# Binding a SnoaL-like domain-containing protein with a minibinder

The target is a SnoaL-like domain-containing protein from the Terrabacteria group.

Target sequence: MVAEDQVRAIADYFRMWVARDFSRFDELFSPRCRYEECYGPIYEGAEELHRWIAHMLEVQRVTAWDIHDVVPAADGRSVTVTWTFAAAEQEAYVFDGCSLIHFDDEGRIDRVREFRADHERCFPQRRHGEVAA

Starting binder sequence: MAGVSEETLKLLEEFIEERPEFVEKVIEEAAKEGADPEEILNQHGYQPDNHKQRLLVFQNRDFRKAIIAYVAEKAEEARR

Computed backbone of the complex, before any changes:
């Protein structure tokens, strides 16, 4: 499986959340996938993943999930992506993150490890009001 | 609760006030025989439809300890 196909699968997965259309989820994911969600929960297997997705569709509306960096592993089996995630529940929110995504021999996603970070950053060593020329 | 900062206690009180039915449900499930309060909290923690509350339940170490202890105490009281 080439890295371009793997990146497309990741982008397609992210788009499912924005479109709220998971009709092709099982084409992209192994039925034995382990998904480590950035909040802390771990979901194992298609049944747990389907329940999680169904619940989140009832309470969360993803408005954007934009990929920034794409880092394929040398062995051709994993891709790491960085991203910004935006959603609304009672309030709108945004955070950054990183996903380590592994693909099985059939080219389906069989492991996801998600990490989040606050979107707001700072420059503790820069003086306010100074702009680079 | 011994060793819990005043800030964490305030967060816990606010959480209980905002989500009393969630907390009550977790306590009821934790009161069942063989139940582990931490496991029950984990099973229900994504159900509050509030991003900040999911962060408190899963990512804030001090808050997690406080709410688990609270649930365990209330579950013991409920078993009477």
């Amino acid at each position: 499986m080439v890295a371009e196909d793997q990146v497309r699968a990741i982008a397609d997965y992210f788009r499912m959340w924005v479109a709220r259309d998971f009709s092709r989820f099982d084409e992209l994911f192994s039925p034995r996938c382990r998904y480590e969600e950035c909040y802390g929960p771990i979901y194992e297997g298609a049944e747990e993943l389907h329940r999680w997705i169904a619940h989140m569709l009832e309470v969360q509306r993803v408005t954007a999930w934009d990929i920034h960096d794409v880092v394929p592993a040398a062995d051709g089996r994993s891709v790491t992506v960085t991203w910004t995630f935006a959603a609304a529940e009672q309030e709108a929110y945004v955070f950054d993150g990183c996903s380590l995504i592994h693909f099985d021999d059939e080219g389906r996603i069989d492991r996801v490890r998600e990490f989040r970070a606050d979107h707001e950053r700072c420059f503790p060593q820069r003086r306010h009001g100074e702009v680079a020329a | 609760m011994a060793g819990v900062s005043e800030e964490t206690l305030k967060l816990l009180e606010e959480f209980i006030e905002e989500r009393p039915e969630f907390v009550e449900k977790v306590i009821e499930e934790a009161a069942k025989e063989g139940a582990d309060p931490e496991e029950i909290l984990n099973q229900h923690g994504y159900q509050p439809d509030n991003h900040k509350q999911r962060l408190l339940v899963f990512q804030n170490r001090d808050f997690r300890k406080a709410i688990i202890a609270y649930v365990a105490e209330k579950a013991e009281e409920a078993r009477r």

Every structure and binding effect described here is a computed prediction, and none has been measured.

## Helix 4 and the other helices

Trial 1 makes the substitution p.Leu55Lys in helix 4 of the binder, and predicted affinity is lower than for the starting design. A hydrophobic side chain becomes a flexible, positively charged one, but neither version can be placed reliably on the target, so contacts cannot explain the result. The starting design remains the incumbent, the best design so far and the basis for the next trial.

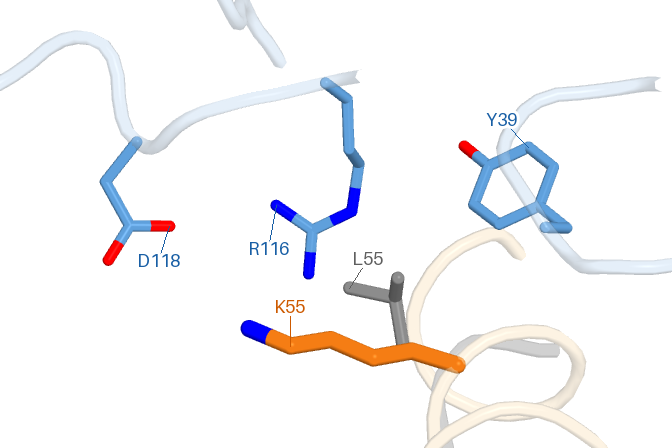
The site of p.Leu55Lys, with the old side chain in gray, the new one in orange, and target Tyr39, Arg116 and Asp118 in blue. These views use one predicted model apiece and draw its polar contacts as dashes; the text goes by what most predictions agree on, which may be fewer bonds.

Trial 2 combines p.Glu18Thr in helix 1, p.Gln47Asn in helix 3 and p.Gln59Met in helix 4. Predicted affinity is again lower. The set removes a negative charge, shortens one amide side chain and exchanges another for a thioether. The binding geometry stays uncertain, and the loss cannot be assigned to any one substitution. All three are dropped.

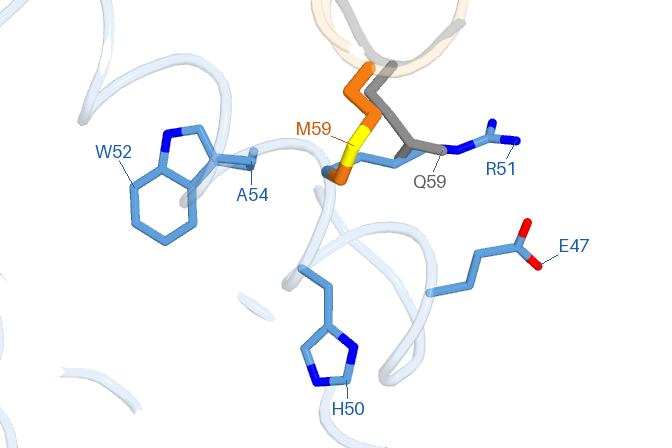
The p.Gln59Met substitution with target Glu47, His50, Arg51, Trp52 and Ala54, the old binder laid onto the new pose.

In trial 3, p.Phe58Tyr in helix 4 gives higher predicted affinity. The binder now has a well-defined position on the target, with its Tyr58 resting against target Tyr39 and Pro41. Aromatic rings pair well with other aromatic rings and with proline. The added hydroxyl may suit a partly exposed patch, although no hydrogen bond is seen that would explain its advantage. This variant becomes the incumbent.

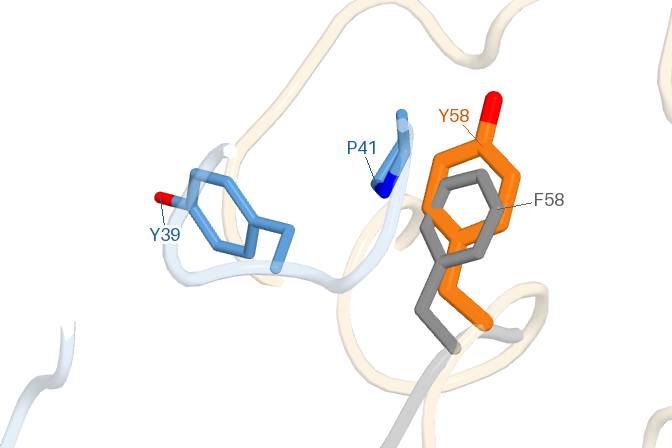
The p.Phe58Tyr substitution beside target Tyr39 and Pro41.

## Around target Tyr39 and Glu89

Trial 4 introduces p.Arg54Gln in helix 4, and predicted affinity is far lower. In the incumbent, binder Arg54 lies against target Tyr39, forms a salt bridge with target Glu89 and hydrogen-bonds to target Tyr93. Glutamine can form hydrogen bonds, but it is shorter and uncharged. The variant has no dependable binding geometry, plausibly because it gives up both reach and charge pairing. Arg54 stays.

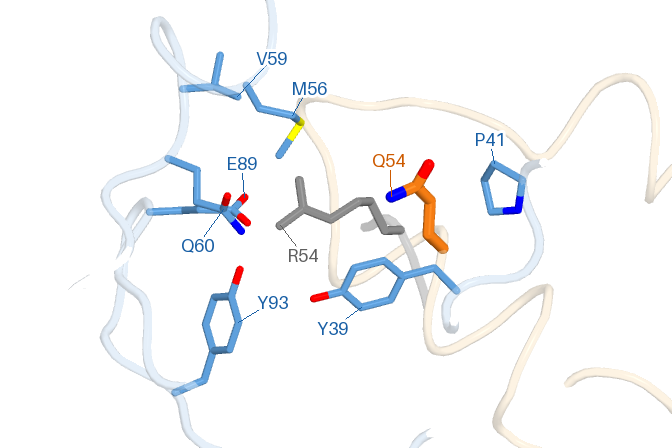
The p.Arg54Gln substitution among target residues including Tyr39, Glu89 and Tyr93.

With p.Gln59Phe, further along helix 4, trial 5 yields lower predicted affinity. Binder Gln59 both touches target Tyr39 and hydrogen-bonds to its backbone. Phenylalanine could supply packing, but it has no polar group to offer the backbone, which may account for the loss. The variant's own contacts are uncertain, and it is set aside.

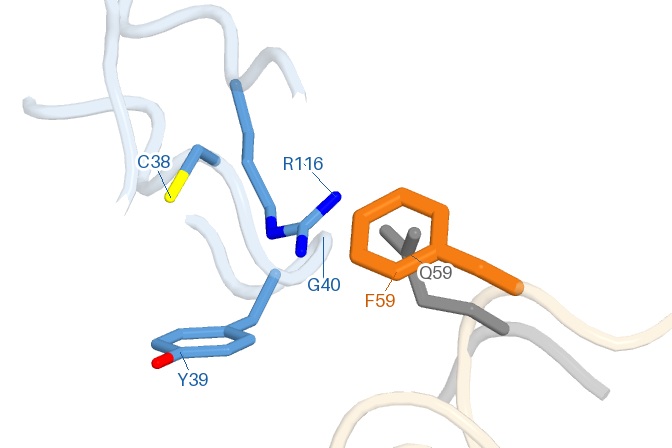
The p.Gln59Phe substitution with target Cys38, Tyr39, Gly40 and Arg116.

Trial 6 places p.Asn50Asp in the loop before helix 4, and predicted affinity falls. Binder Asn50 sits against target Glu89. Aspartate has nearly the same shape but would bring a negative charge close to that carboxylate. Repulsion is a reasonable inference, though the new complex is too uncertain to show it. The incumbent is unchanged.

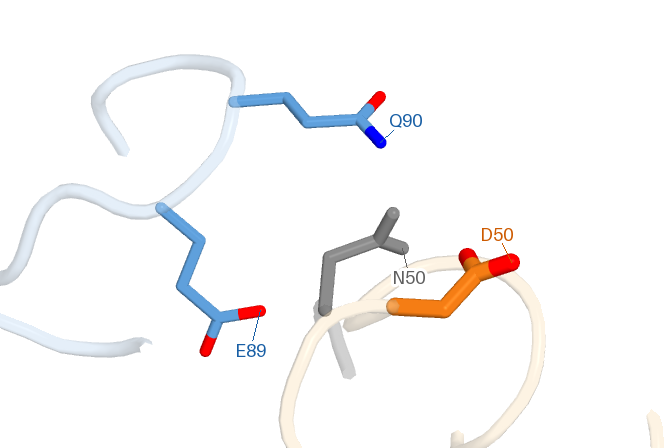
The p.Asn50Asp substitution beside target Glu89 and Gln90.

At the same position, p.Asn50Glu in trial 7 leaves predicted affinity far lower. The neutral amide beside target Glu89 becomes a longer, acidic side chain, and the binder no longer settles into a clear position. Added length may compound the charge conflict suggested by aspartate. The substitution is discarded.

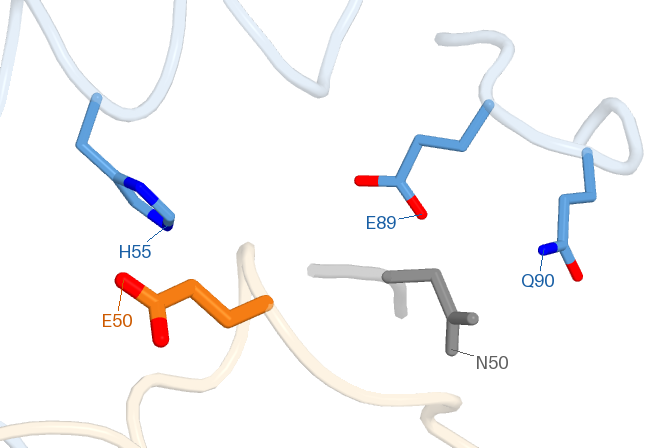
The p.Asn50Glu variant laid onto the earlier design's pose, with target His55, Glu89 and Gln90.

Trial 8 tests p.Arg54Lys, for which predicted affinity is lower. Lysine keeps a positive charge that could pair with target Glu89, yet the model cannot place this variant with confidence. Charge alone therefore seems insufficient. Arginine's flat guanidinium group donates hydrogen bonds in several directions, which probably helps it engage target Glu89 and Tyr93 together while the side chain rests on target Tyr39. Arginine is retained.

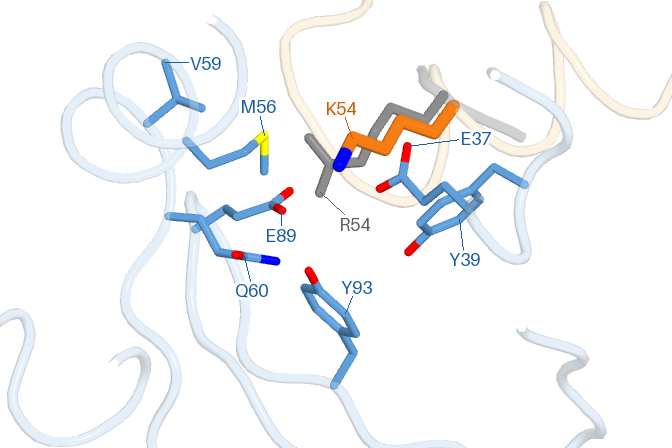
The p.Arg54Lys substitution with target residues including Glu37, Tyr39, Glu89 and Tyr93.

In trial 9, p.His51Glu near the start of helix 4 lowers predicted affinity. Binder His51 nestles among target Tyr39, Tyr93 and Phe95, hydrogen-bonds to Tyr39, and makes a backbone hydrogen bond to target Glu89. A polar ring suits these aromatic surroundings, whereas a carboxylate offers no ring face and is costly to withdraw from water. That is a likely explanation, although the variant yields no trustworthy contacts. His51 stays.

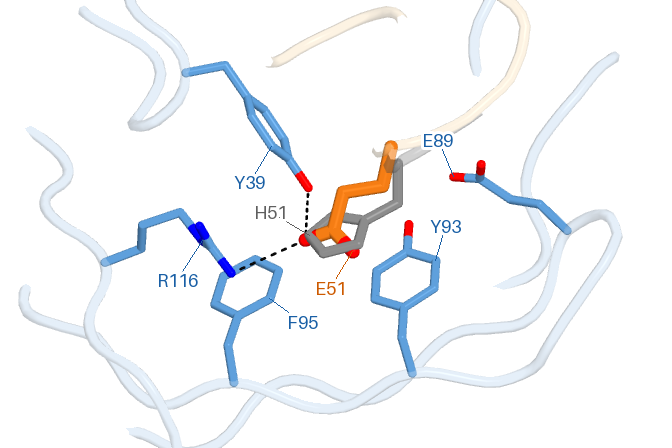
The p.His51Glu substitution with target Tyr39, Glu89, Tyr93, Phe95 and Arg116.

Trial 10 makes p.Arg54Ile, and predicted affinity drops sharply. Isoleucine offers hydrophobic surface, but its short, branched side chain can reproduce neither the salt bridge to target Glu89 nor the hydrogen bond to target Tyr93. The binder's placement becomes unclear, suggesting that nonpolar bulk is a poor replacement for those polar links. The incumbent stands.

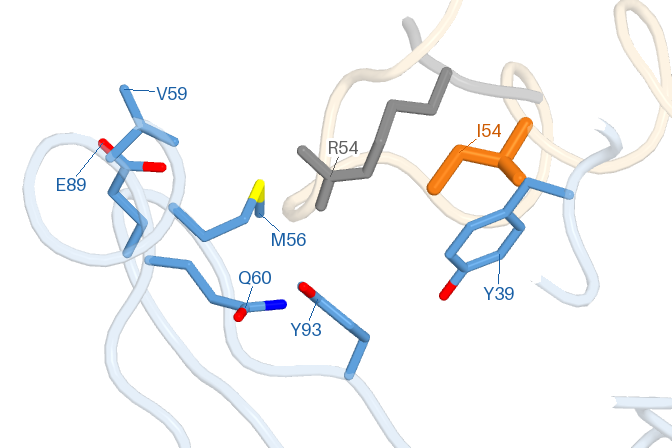
The p.Arg54Ile substitution with target Tyr39, Met56, Val59, Gln60, Glu89 and Tyr93.

For p.Arg54Tyr, in trial 11, predicted affinity is also far lower. Tyrosine could in principle stack on target Tyr39 and donate a hydrogen bond, but it has no positive charge for target Glu89. No reliable arrangement of the complex emerges, so the missing salt bridge is only an inferred cause. The variant is not kept.

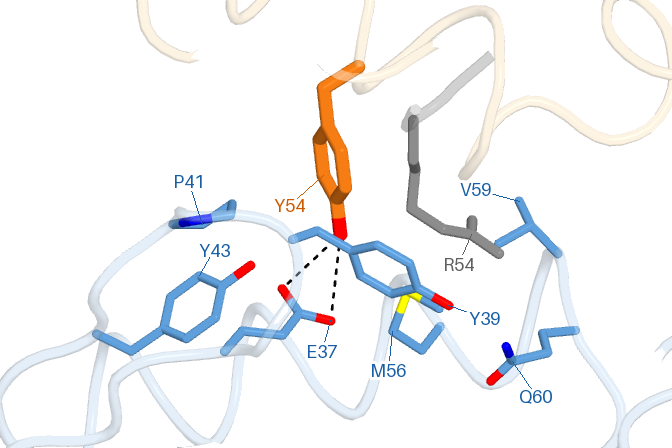
The p.Arg54Tyr substitution among target residues including Tyr39, Pro41, Tyr43 and Met56.

## The loop between helices 3 and 4, and its flanks

Trial 12 introduces p.Asn50Tyr, and predicted affinity is lower. A large ring replaces the compact amide that touches target Glu89, and the binding geometry becomes uncertain. Since tyrosine is neutral, charge repulsion cannot explain every loss at this position, and size may matter too. The incumbent carries on.

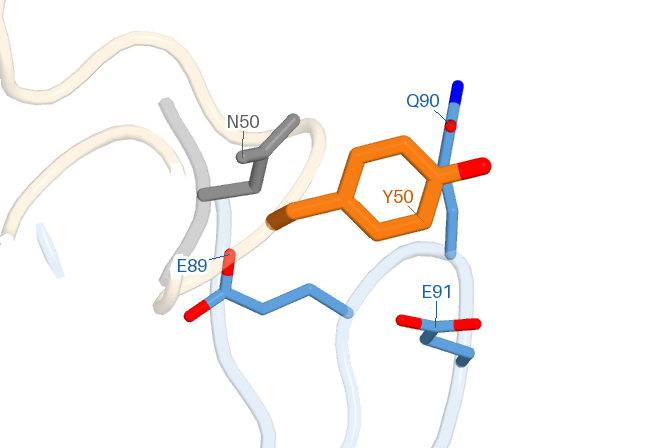
The p.Asn50Tyr substitution beside target Glu89, Gln90 and Glu91.

Trial 13 introduces p.Asn50Ser, and predicted affinity is higher. Serine only grazes target Glu89, where asparagine made fuller contact. Elsewhere, binder Leu55 comes to rest against target Arg116. The binder also loses the packing of its His44 on target Arg51, the hydrogen bond from its Gln47 to target Tyr43, and the packing of its Asp49 on target Val59.

These contacts do not readily explain a gain. One reading that fits aspartate, glutamate, tyrosine and serine alike is that a small, uncharged side chain lets the loop sit more comfortably beside target Glu89. The new incumbent carries Ser50 along with Tyr58.

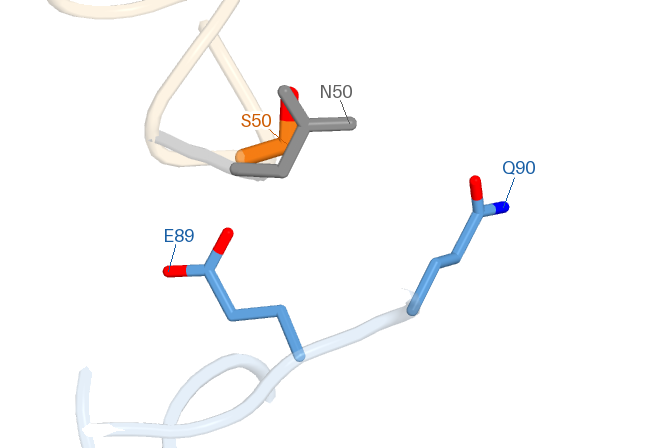
The p.Asn50Ser substitution beside target Glu89 and Gln90.

In trial 14, the loop substitution p.Pro48Leu gives far lower predicted affinity. Binder Pro48 makes only glancing contact with target His55, so lost packing hardly explains so large an effect. Proline restricts the backbone and may help shape the loop in this sequence, but the variant is modelled too uncertainly to confirm that. The incumbent is unchanged.

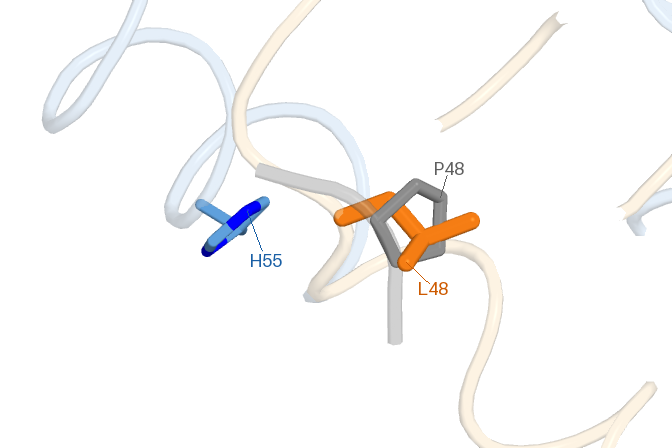
The p.Pro48Leu substitution beside target His55.

Trial 15 combines p.Gln47Lys in helix 3, p.Pro48Leu in the loop and p.Gln53Tyr in helix 4. Predicted affinity is far higher. Binder Lys47 lies against target His55, whereas Gln47 had no persistent partner. Leu48 brushes target Val59 in place of proline's light contact with His55, and binder position 53 has no lasting contact before or after. Binder Tyr46, itself unchanged, gains packing against target Tyr43, Trp52 and His55. Meanwhile, binder Tyr58 loses its contact with target Tyr39, and binder Gln59 loses a hydrogen bond to the backbone of target Cys38.

The gain may come from seating the end of helix 3 against the target's aromatic side chains, but no single substitution can take the credit. Leu48, strongly unfavorable alone, is part of a strongly favorable set, so a result in isolation need not foretell a result in combination. All three substitutions enter the incumbent.

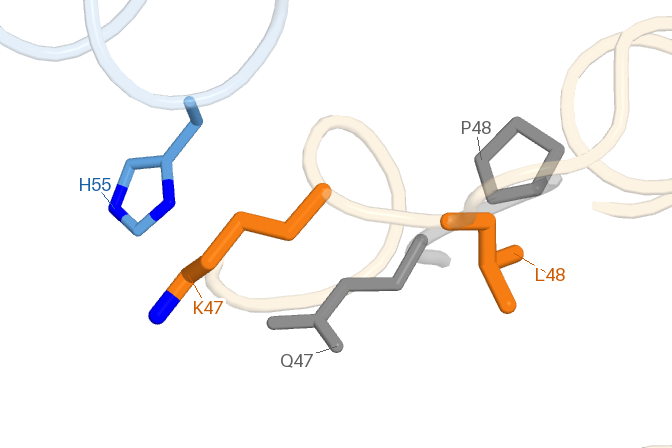
The p.Gln47Lys and p.Pro48Leu substitutions with target His55, the old binder laid onto the new pose.

## Around target His55

With p.Tyr46Trp in helix 3, trial 16 raises predicted affinity. Binder Tyr46 already contacts target Pro41, Tyr43, Trp52 and His55, and tryptophan keeps these partners while also reaching target Arg51. Its larger ring system probably covers this broad, ring-rich patch more fully. New hydrogen bonds elsewhere may contribute as well: binder Arg19 bonds to target Gln90, and backbone hydrogen bonds link binder Lys47 to target His55 and binder Asp49 to target Gln90. Trp46 is carried forward.

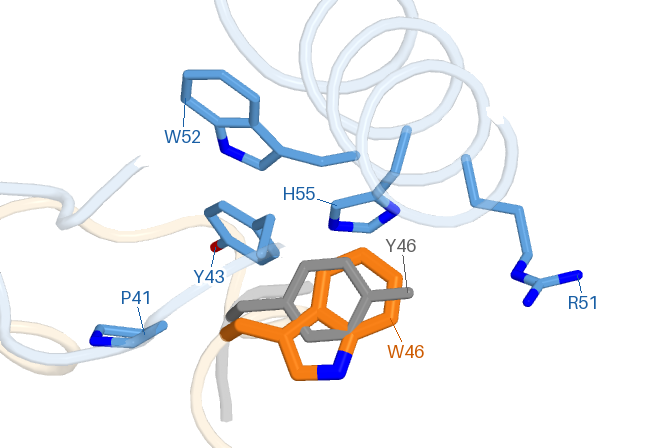
The p.Tyr46Trp substitution with target Pro41, Tyr43, Arg51, Trp52 and His55.

Trial 17 applies p.Arg54Tyr to this incumbent, and predicted affinity is lower. This time the variant has a defined binding geometry. Binder Tyr54 keeps contact with target Tyr39, adds packing against target Met56 and hydrogen-bonds to target His55, but arginine's salt bridge to target Glu89 and hydrogen bonds to target Tyr39 and Tyr93 are gone. Binder Trp46 and Leu48 gain backbone hydrogen bonds to target His55. Against that, the binder loses the bond from its Arg19 to target Gln90, the packing of its Trp46 on target Pro41, and the packing of its Lys47 on target His55.

The new contacts apparently do not repay the loss of the old ones. The penalty is milder than in trial 11, perhaps because the rest of the interface now holds the binder in place. The incumbent keeps Arg54.

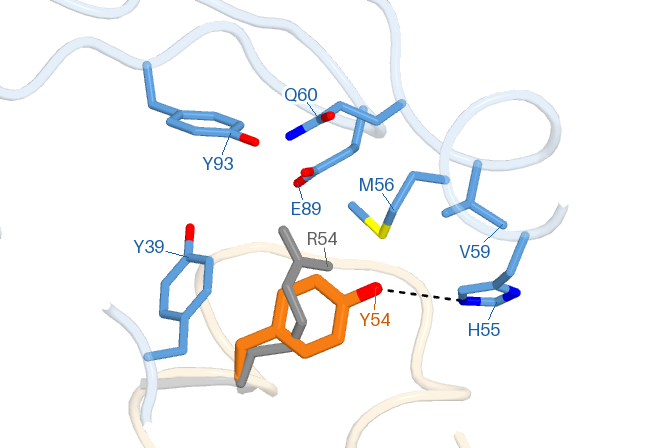
The p.Arg54Tyr substitution with target residues including Tyr39, His55, Met56, Glu89 and Tyr93.

## The interface as a whole

The best design overall is the incumbent from trial 16: MAGVSEETLKLLEEFIEERPEFVEKVIEEAAKEGADPEEILNQHGWKLDSHKYRLLVYQNRDFRKAIIAYVAEKAEEARR

It carries p.Tyr46Trp, p.Gln47Lys, p.Pro48Leu, p.Asn50Ser, p.Gln53Tyr and p.Phe58Tyr. Its predicted affinity is far higher than that of the starting design, and its interface is modelled with confidence.

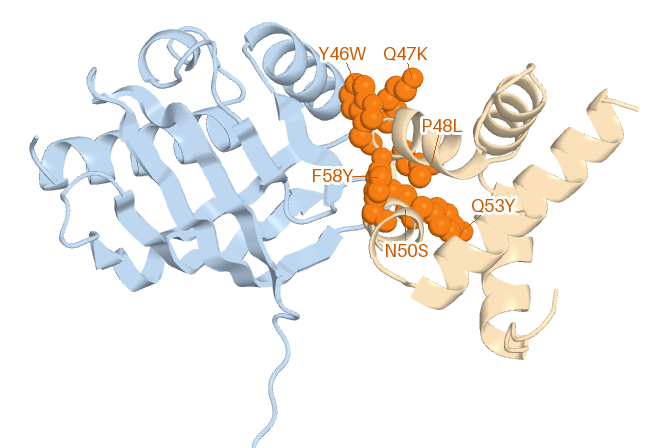
The whole final complex, with the target in pale blue, the binder in pale orange, and side chains that differ from the start as orange spheres.

The predictions favor a binder that surrounds target Tyr39 with one face of a helix. In the final model, binder His51, Arg54, Leu55, Tyr58 and Gln59 all touch that residue. Position 54 favors arginine over every alternative tried, probably because it combines packing, hydrogen bonding and a salt bridge to target Glu89. On narrower evidence, position 51 favors histidine's polar ring among target Tyr39, Tyr93 and Phe95, and position 55 favors leucine, which also meets target Arg116. Tyrosine suits position 58, against target Pro41, and glutamine suits position 59, where it can bond to the target backbone.

At the end of helix 3, the predictions favor a large aromatic side chain at binder position 46, with tryptophan spanning target Pro41, Tyr43, Arg51, Trp52 and His55. Binder Lys47 adds contact with target His55, though it is supported only as a set with Leu48 and Tyr53. In the loop, small, neutral serine is preferred at position 50, where it makes a backbone hydrogen bond to target Glu89, while binder Asp49 and Arg19 engage target Gln90.

The changes to avoid, on these predictions, are acidic or bulky side chains at binder position 50, glutamate at 51, lysine at 55, phenylalanine at 59, leucine at 48 without its accompanying substitutions, and the replacement of Arg54, even by lysine.